A minibinder for dUTPase, change by change

The target is a dUTPase from the Terrabacteria group.

Target sequence: MEINLAPLLLKQRELDADINSRHNVTHESTKTERFLALLVEIGELANATRAFKYWSLKKSESRDVLLDEFADGLHFFLSIAIVFNFAVGKVEYESLPATKEEVNNAFKRVYLRITDLMRKESKRCYIVALKEFLSLGSALEFSAQDITNAYNAKLVVNYDRQQHNY
Starting binder, 73 residues: GLVERNLRSEKFVRRFVRMLDHLSRNVPDPARRAMYAREHVLALAAYREYVRTGGSAAARRALRRSWDAVFNQ

Computed backbone of the complex, before any changes:
Amino acid sequence: MEINLAPLLLKQRELDADINSRHNVTHESTKTERFLALLVEIGELANATRAFKYWSLKKSESRDVLLDEFADGLHFFLSIAIVFNFAVGKVEYESLPATKEEVNNAFKRVYLRITDLMRKESKRCYIVALKEFLSLGSALEFSAQDITNAYNAKLVVNYDRQQHNY
Amino acid sequence: GLVERNLRSEKFVRRFVRMLDHLSRNVPDPARRAMYAREHVLALAAYREYVRTGGSAAARRALRRSWDAVFNQ
Repeated sequence: MEINLAPLLLKQRELDADINSRHNVTHESTKTERFLALLVEIGELANATRAFKYWSLKKSESRDVLLDEFADGLHFFLSIAIVFNFAVGKVEYESLPATKEEVNNAFKRVYLRITDLMRKESKRCYIVALKEFLSLGSALEFSAQDITNAYNAKLVVNYDRQQHNY
Repeated sequence: GLVERNLRSEKFVRRFVRMLDHLSRNVPDPARRAMYAREHVLALAAYREYVRTGGSAAARRALRRSWDAVFNQ
């Protein structure tokens, strides 16, 4: 599967520069917060899938809720790319079966690769973690277009929240 | 789809128009500012028609054209 993140990253850069100015912060001063936010969003997506809850019969949240949480995760991946000035364009990633086992294993790999990225702040580690996150999206049956549309909608909502929630 | 569902929400449409206004004034690249300014004019006109008509199909199609110009080029 393939997704072109270049146009998404461009728009996030345009909005992120304004956010930093409004909050009197820099990219360097927010690195740790951006990583923590990403880890939290991965956890919120896992909670919405309920895939790890082997003790429960409750179904996952709706597809729209799952895709919204996924878009939050992608937002912070791109936020991290901005902080480290990583150029990101077209990304190829593996399609995974839509099974509970594959979803759980994909979450595990995402956390492992984010941890690697936090230890070694390199573009290589970033791309590996990003590919694992996108492959998790494929296990949740999200197409590249689904992800792109959800992300663009998230930009609109996030911009408004920041203007009116100070 | 998701885009079309969002464009049936007056609140979402208003947010989209406000975002274009902000970008049209604040984006550093002059060519991109001009693009956001053009799409802001078009989207605002479509939003006014949207409110006047209670979200007519014609108003939603005009908003979709601006959405695509911004996000699907």

Everything below, structures and verdicts on binding alike, comes from computation; none of it has been measured in an assay.

1. The first candidate makes two changes to the starting binder, Asn6Leu in helix 1 and Asn72Ser near the end of helix 4. If the binder undergoes both, its complex with the target is predicted to form more readily. Asn6 only grazes the target's Ala153, and Leu6 does little more, though a nonpolar side chain probably suits that alanine better than an amide does. Asn72 has a faint contact with the target's Gln145, which Ser72 gives up. The binder's Leu23 also loses its contact with the target's Leu15. The contacts barely explain the gain, and the pair cannot be separated here. Both changes enter the working design.

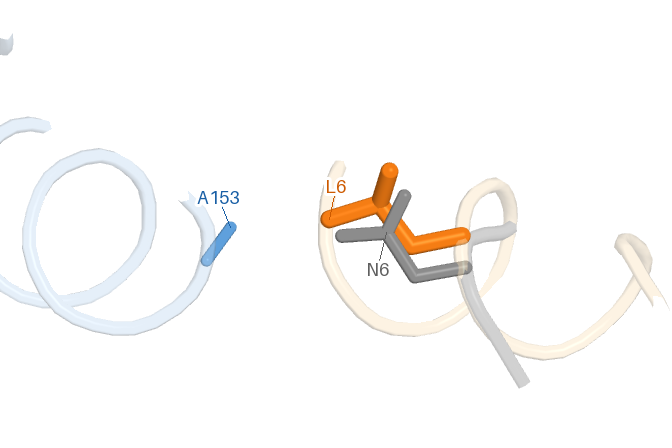
Asn6Leu beside the target's Ala153, with the old side chain in gray, the new one in orange and the target's residues in blue. Here and below, any dashes link polar atoms that lie close in one sampled model; the description keeps to bonds found in a majority of the models.

2. Next come Val3Ile in helix 1, Met19Gly in helix 2 and Arg32His in helix 3. Comment attached to the trio: it seems to hurt binding badly, by prediction. Ile3 still rests on the target's Asn149, as Val3 does. Met19 covers the target's Val156 and Tyr159, whereas Gly19, having no side chain, touches nothing. Arg32 forms a salt bridge with the target's Glu14; His32 keeps only a hydrogen bond to it, along with the contact to Leu10. The emptied position 19 is a likely cause, but the three changes arrive together. The working design stays as it was.

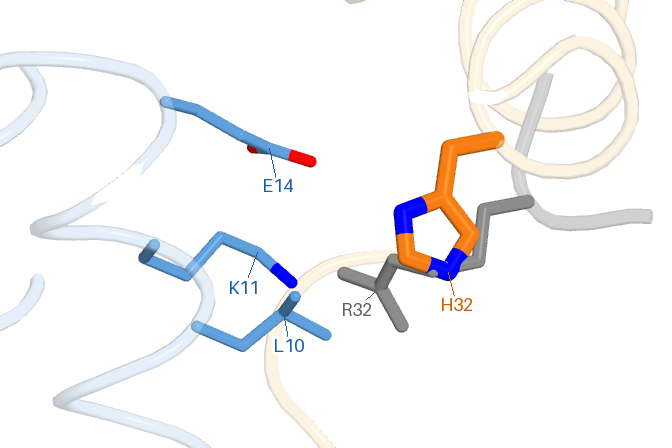
Arg32His, with the target's Leu10, Lys11 and Glu14.

3. This candidate carries Arg15Gln, in helix 2, and Gln73Met, at the binder's tail. Here is the call: predicted binding is about flat. Arg15 makes a salt bridge with the target's Asp160, and Gln15 replaces it with an uncharged hydrogen bond to the same residue. At the tail, Gln73 brushes the target's Pro7, while Met73 brushes both Pro7 and Lys11. A plausible reading is that the charge at position 15 matters little, although two changes could also offset each other. Neither is carried forward.

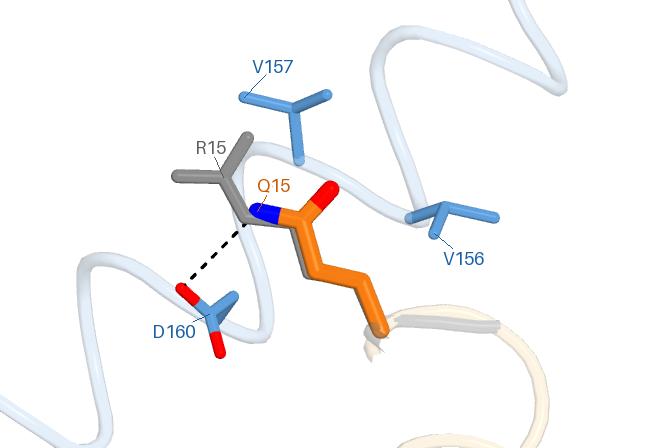
Arg15Gln, with the target's Val156, Val157 and Asp160.

4. Phe16Ile, in helix 2, is paired with Tyr36Gln, in helix 3. Together they yield a binder that, compared to the working design, is predicted to grip the target far less firmly. Ile16 still sits against the target's Val156, as Phe16 does, but it is smaller and has no aromatic ring. Tyr36 both hydrogen-bonds to the target's Glu14 and lies against it; Gln36 loses all of that and only grazes Lys11. The binder's Trp67 also loses its contact with Val156. The lost hold on Glu14 probably contributes, but the blame cannot be divided. The working design is unchanged.

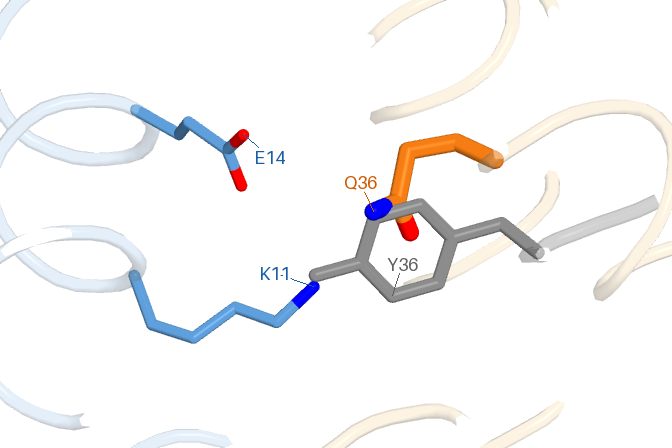
Tyr36Gln, with the target's Lys11 and Glu14.

5. Position 15 returns with a single change, Arg15Ala. If the binder undergoes it, its complex with the target is expected to form more readily. The salt bridge between Arg15 and the target's Asp160 disappears, and the small Ala15 simply rests against that aspartate. Nearby, the binder's Met19 and Leu23 both gain contact with the target's Leu15, and His22 gains contact with Asp18 while losing a hydrogen bond to Tyr159. Those new nonpolar contacts may repay the lost charge pair, though that is only an inference. Ala15 joins the working design.

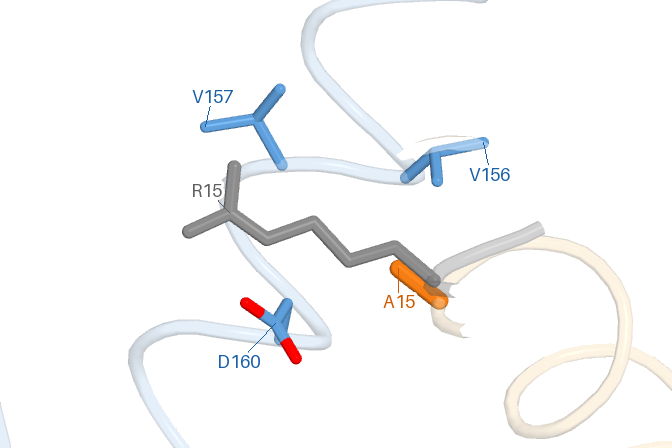
Arg15Ala, with the target's Val156, Val157 and Asp160.

6. Three changes come together: His22Trp in helix 2, Val27Arg in the loop that follows it, and Gln73Tyr at the tail. Comment attached to the set: it seems to hurt binding badly, again by prediction. Trp22 keeps His22's contacts with the target's Asp18 and Tyr159 and adds Gln163. Arg27 lies against Glu14, as Val27 does, but no salt bridge appears. Tyr73 loses the hydrogen bond that the backbone of Gln73 makes to the target's Lys11. Met19 and Leu23 also come away from Leu15, perhaps because the bulky tryptophan disturbs its surroundings. No single change can be blamed, and none is kept.

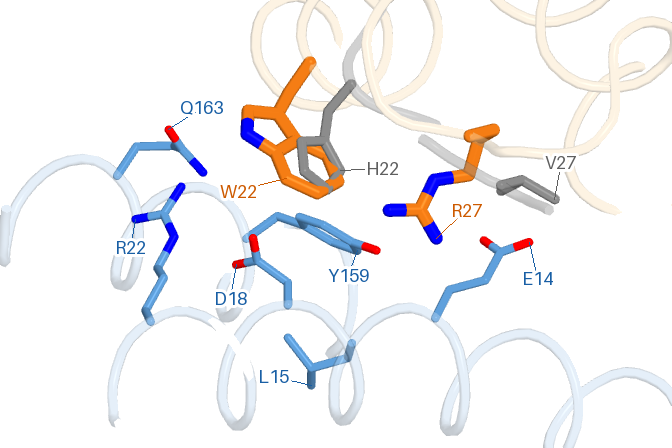
His22Trp and Val27Arg, with the target's Glu14, Leu15, Asp18, Arg22, Tyr159 and Gln163.

7. Both changes in this candidate put histidine into helix 1: Leu2His and Arg5His. Here is the call: predicted binding is down. Leu2 sits snugly on the target's Asn149 and Ala150, while His2 makes only faint contacts there and with Ala153. Arg5 forms a salt bridge with the target's Asp64, and His5 reaches nothing. Losing that charge pair is a reasonable explanation, but the weakened contact at position 2 may share in it. The working design keeps Leu2 and Arg5.

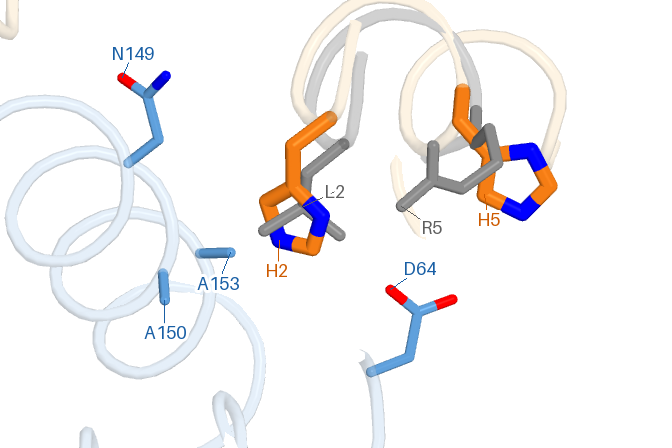
Leu2His and Arg5His, with the target's Asp64, Asn149, Ala150 and Ala153.

8. Phe12Tyr and Leu23Lys, both in helix 2, join Tyr36Val in helix 3. They yield a binder that, compared to the working design, is modelled as gripping the target far less firmly. Phe12 touches the target's Ala153, Val156 and Val157; Tyr12 keeps only Val157. Lys23 trades Leu23's contact with Leu15 for a salt bridge with Glu14. Val36, which cannot hydrogen-bond through its side chain, loses Tyr36's hold on Glu14 entirely. The losses at 12 and 36 seem to outweigh the new salt bridge, though the changes are not tested apart. All three are dropped.

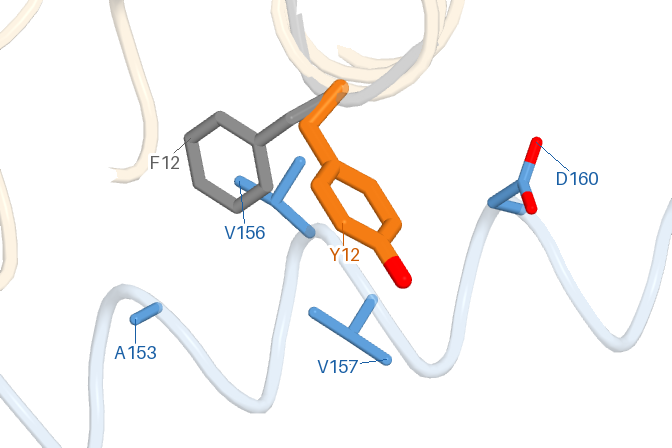
Phe12Tyr, with the target's Ala153, Val156, Val157 and Asp160.

9. Here Phe16Ile is combined with Arg18Phe, also in helix 2. If the binder undergoes both, its complex with the target is predicted to form far less readily. Ile16 again stays against the target's Val156. Arg18 only skims Tyr159, Asp160 and His164, whereas Phe18 settles on His164. Elsewhere, Arg32 loses Leu10, Tyr36 no longer lies against Glu14, and Trp67 leaves Val156. The smaller, non-aromatic side chain at 16 may be part of the trouble, but Arg18Phe cannot be cleared. The working design stands.

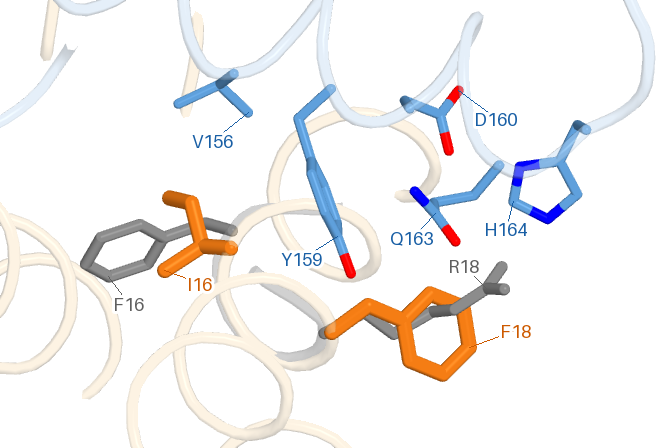
Arg18Phe and Phe16Ile, with the target's Val156, Tyr159, Asp160, Gln163 and His164.

10. A lone change, Ser72Asn, restores the starting residue near the end of helix 4. Comment attached to it: it seems not to matter for predicted binding. Ser72 touches nothing on the target, and Asn72 regains only its faint contact with Gln145. The hydrogen bond from the backbone of Gln73 to the target's Lys11 is lost as well, apparently at little cost. This hints that Asn6Leu, rather than Asn72Ser, matters more in the first candidate, although the background now differs at position 15. Ser72 stays.

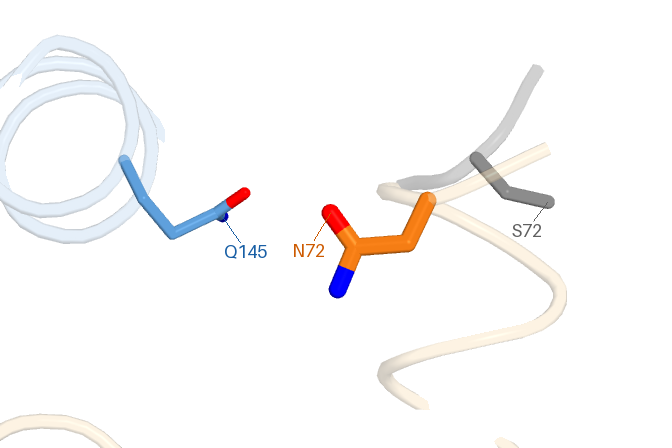
Ser72Asn, with the target's Gln145.

11. Phe12Leu in helix 2 comes with Arg32Gln in helix 3. Here is the call: predicted binding is down. Leu12, like Tyr12 before it, keeps the target's Val157 but loses Ala153 and Val156. Arg32 touches Leu10 and forms a salt bridge with Glu14, while the uncharged Gln32 makes only slight contacts with Leu10, Lys11 and Glu14. Either loss could account for the drop, and the pair does not say which does. Phe12 and Arg32 remain.

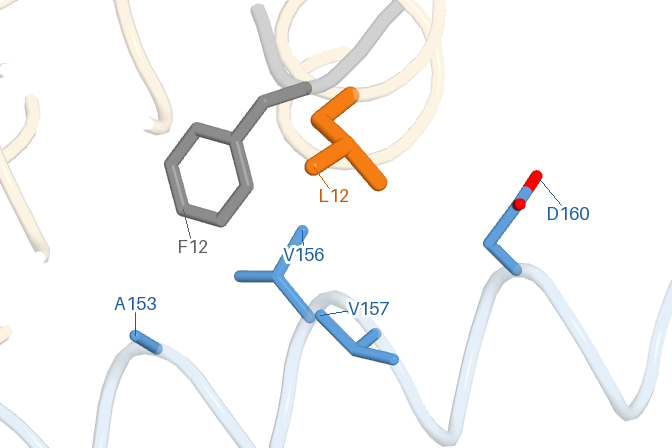
Phe12Leu, with the target's Ala153, Val156, Val157 and Asp160.

12. Val3Ile in helix 1, Leu23Lys in helix 2 and Ser66Val in helix 4 arrive together. They yield a binder that, compared to the working design, is predicted to grip the target more firmly. Ile3 rests on the target's Asn149 just as Val3 does, and position 66 touches nothing on the target before or after. Lys23 gives up Leu15 but gains a salt bridge with Glu14, plus a hydrogen bond and packing contact with Tyr159. A positive charge near an acidic residue is the most visible reason for the gain, though not a proven one. All three changes enter the working design.

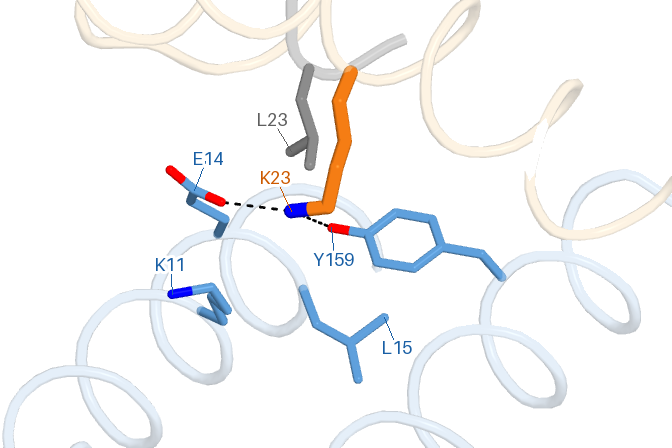
Leu23Lys, with the target's Lys11, Glu14, Leu15 and Tyr159.

13. Ile3Val reverses one of those three changes by itself. If the binder undergoes it, its complex with the target is expected to form about as readily. Both side chains are nonpolar, and both rest on the target's Asn149, so the extra carbon of isoleucine seems to add little. The previous gain therefore probably lies with Leu23Lys, Ser66Val or the two together. The working design keeps Ile3.

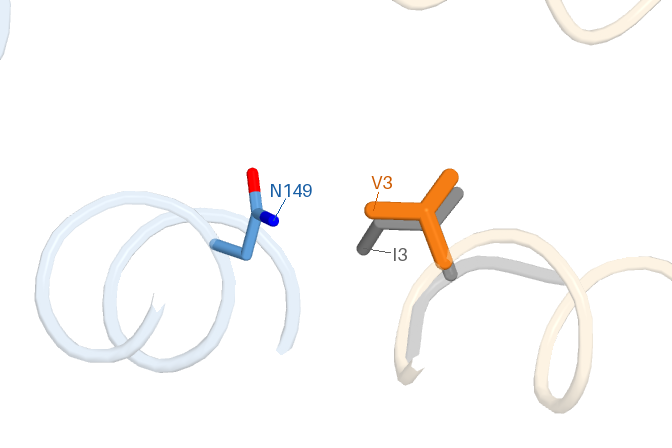
Ile3Val, with the target's Asn149.

14. Phe16Leu tests position 16 alone. Comment attached to it: it seems to hurt predicted binding. Leu16 still touches the target's Val156, and the binder's Phe71 even gains contact with that valine, so the contact list does not explain the drop. The likeliest reason is the loss of phenylalanine's larger, aromatic surface. Phe16 stays.

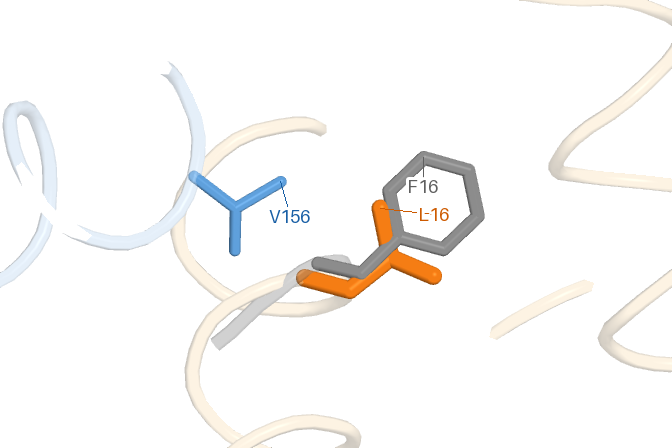
Phe16Leu, with the target's Val156.

15. Phe16Pro and Met19Ile, in helix 2, are joined by Phe71Met in helix 4. Here is the call: predicted binding is far down. The model no longer places this binder on the target with any confidence, so there are no new contacts to compare. In the working design, Phe16 meets the target's Val156, Met19 meets Val156 and Tyr159, and Phe71 meets Lys11, Asn152 and Leu155. Proline fits poorly within a helix and is a natural suspect, but the changes are not separated. None is kept.

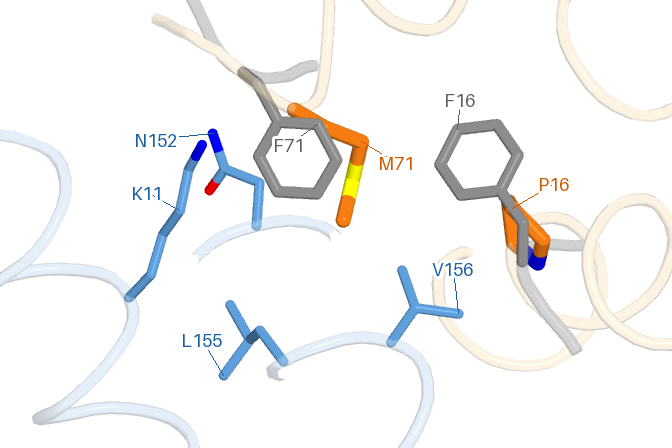
Phe71Met and Phe16Pro, with the target's Lys11, Asn152, Leu155 and Val156.

16. Ala15Val and Phe16Lys are neighbors in helix 2. Together they yield a binder that, compared to the working design, is predicted to grip the target far less firmly. Once more the model offers no trustworthy placement. Ala15 rests on the target's Asp160 and Phe16 on Val156; Lys16 would bring a charge to a nonpolar spot, which probably hurts, while the share due to Val15 is unknown. The working design is left alone.

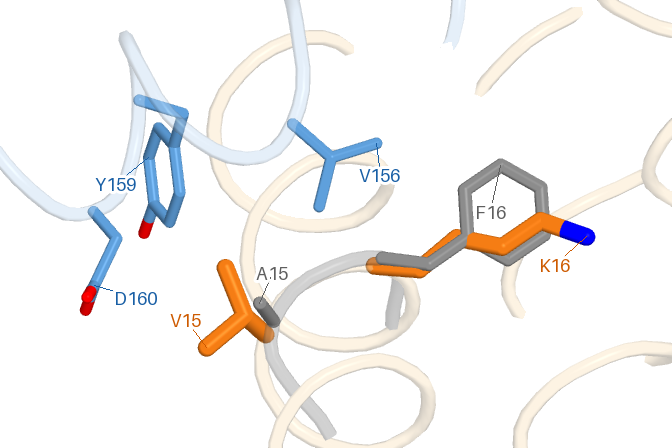
Ala15Val and Phe16Lys, with the target's Val156, Tyr159 and Asp160.

The best design overall is therefore the one reached with candidate 12. It differs from the starting binder by Val3Ile, Asn6Leu, Arg15Ala, Leu23Lys, Ser66Val and Asn72Ser, and it is predicted to bind far better.

Best binder: GLIERLLRSEKFVRAFVRMLDHKSRNVPDPARRAMYAREHVLALAAYREYVRTGGSAAARRALRRVWDAVFSQ

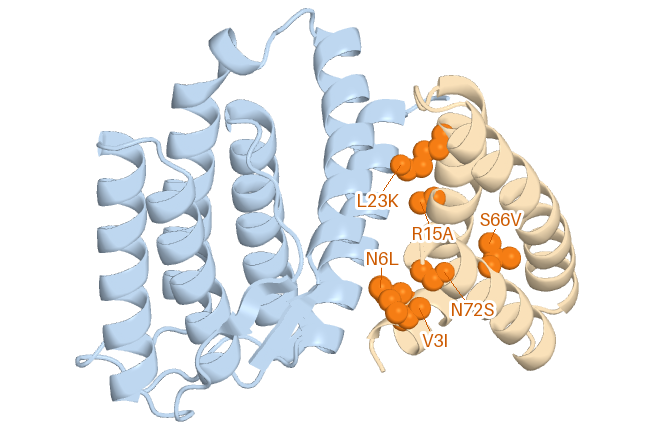
The whole complex, with the target in pale blue, the binder in pale orange and the side chains that differ from the start as orange spheres.

What this target wants from a binder

The predictions favor a nonpolar core from helix 2 against the target's Ala153, Val156 and Tyr159. Phe16 has the clearest support: leucine alone weakens predicted binding, and isoleucine, proline and lysine all appear in candidates that fare far worse. Phe12 and Met19 look important too, but their replacements are only tried alongside other changes. Trp67 and Phe71 extend this surface from helix 4; Trp67 is never changed, and Phe71 only in company.

Around the core, the predictions favor side chains that answer the target's acids. Arg5 pairs with Asp64, while Arg32, Tyr36 and Lys23 gather at Glu14. Candidates that weaken the contacts of Arg5, Arg32 or Tyr36 all do worse, always with other changes present. Yet not every charge pair pays: at position 15, facing Asp160, alanine is predicted to beat arginine, and glutamine, tried with a tail change, comes out about level.

Positions 3 and 72 tolerate the swaps tried alone. What to avoid, on this evidence, is shrinking or charging position 16, and, more tentatively, emptying position 19 or stripping Tyr36 of its hold on Glu14.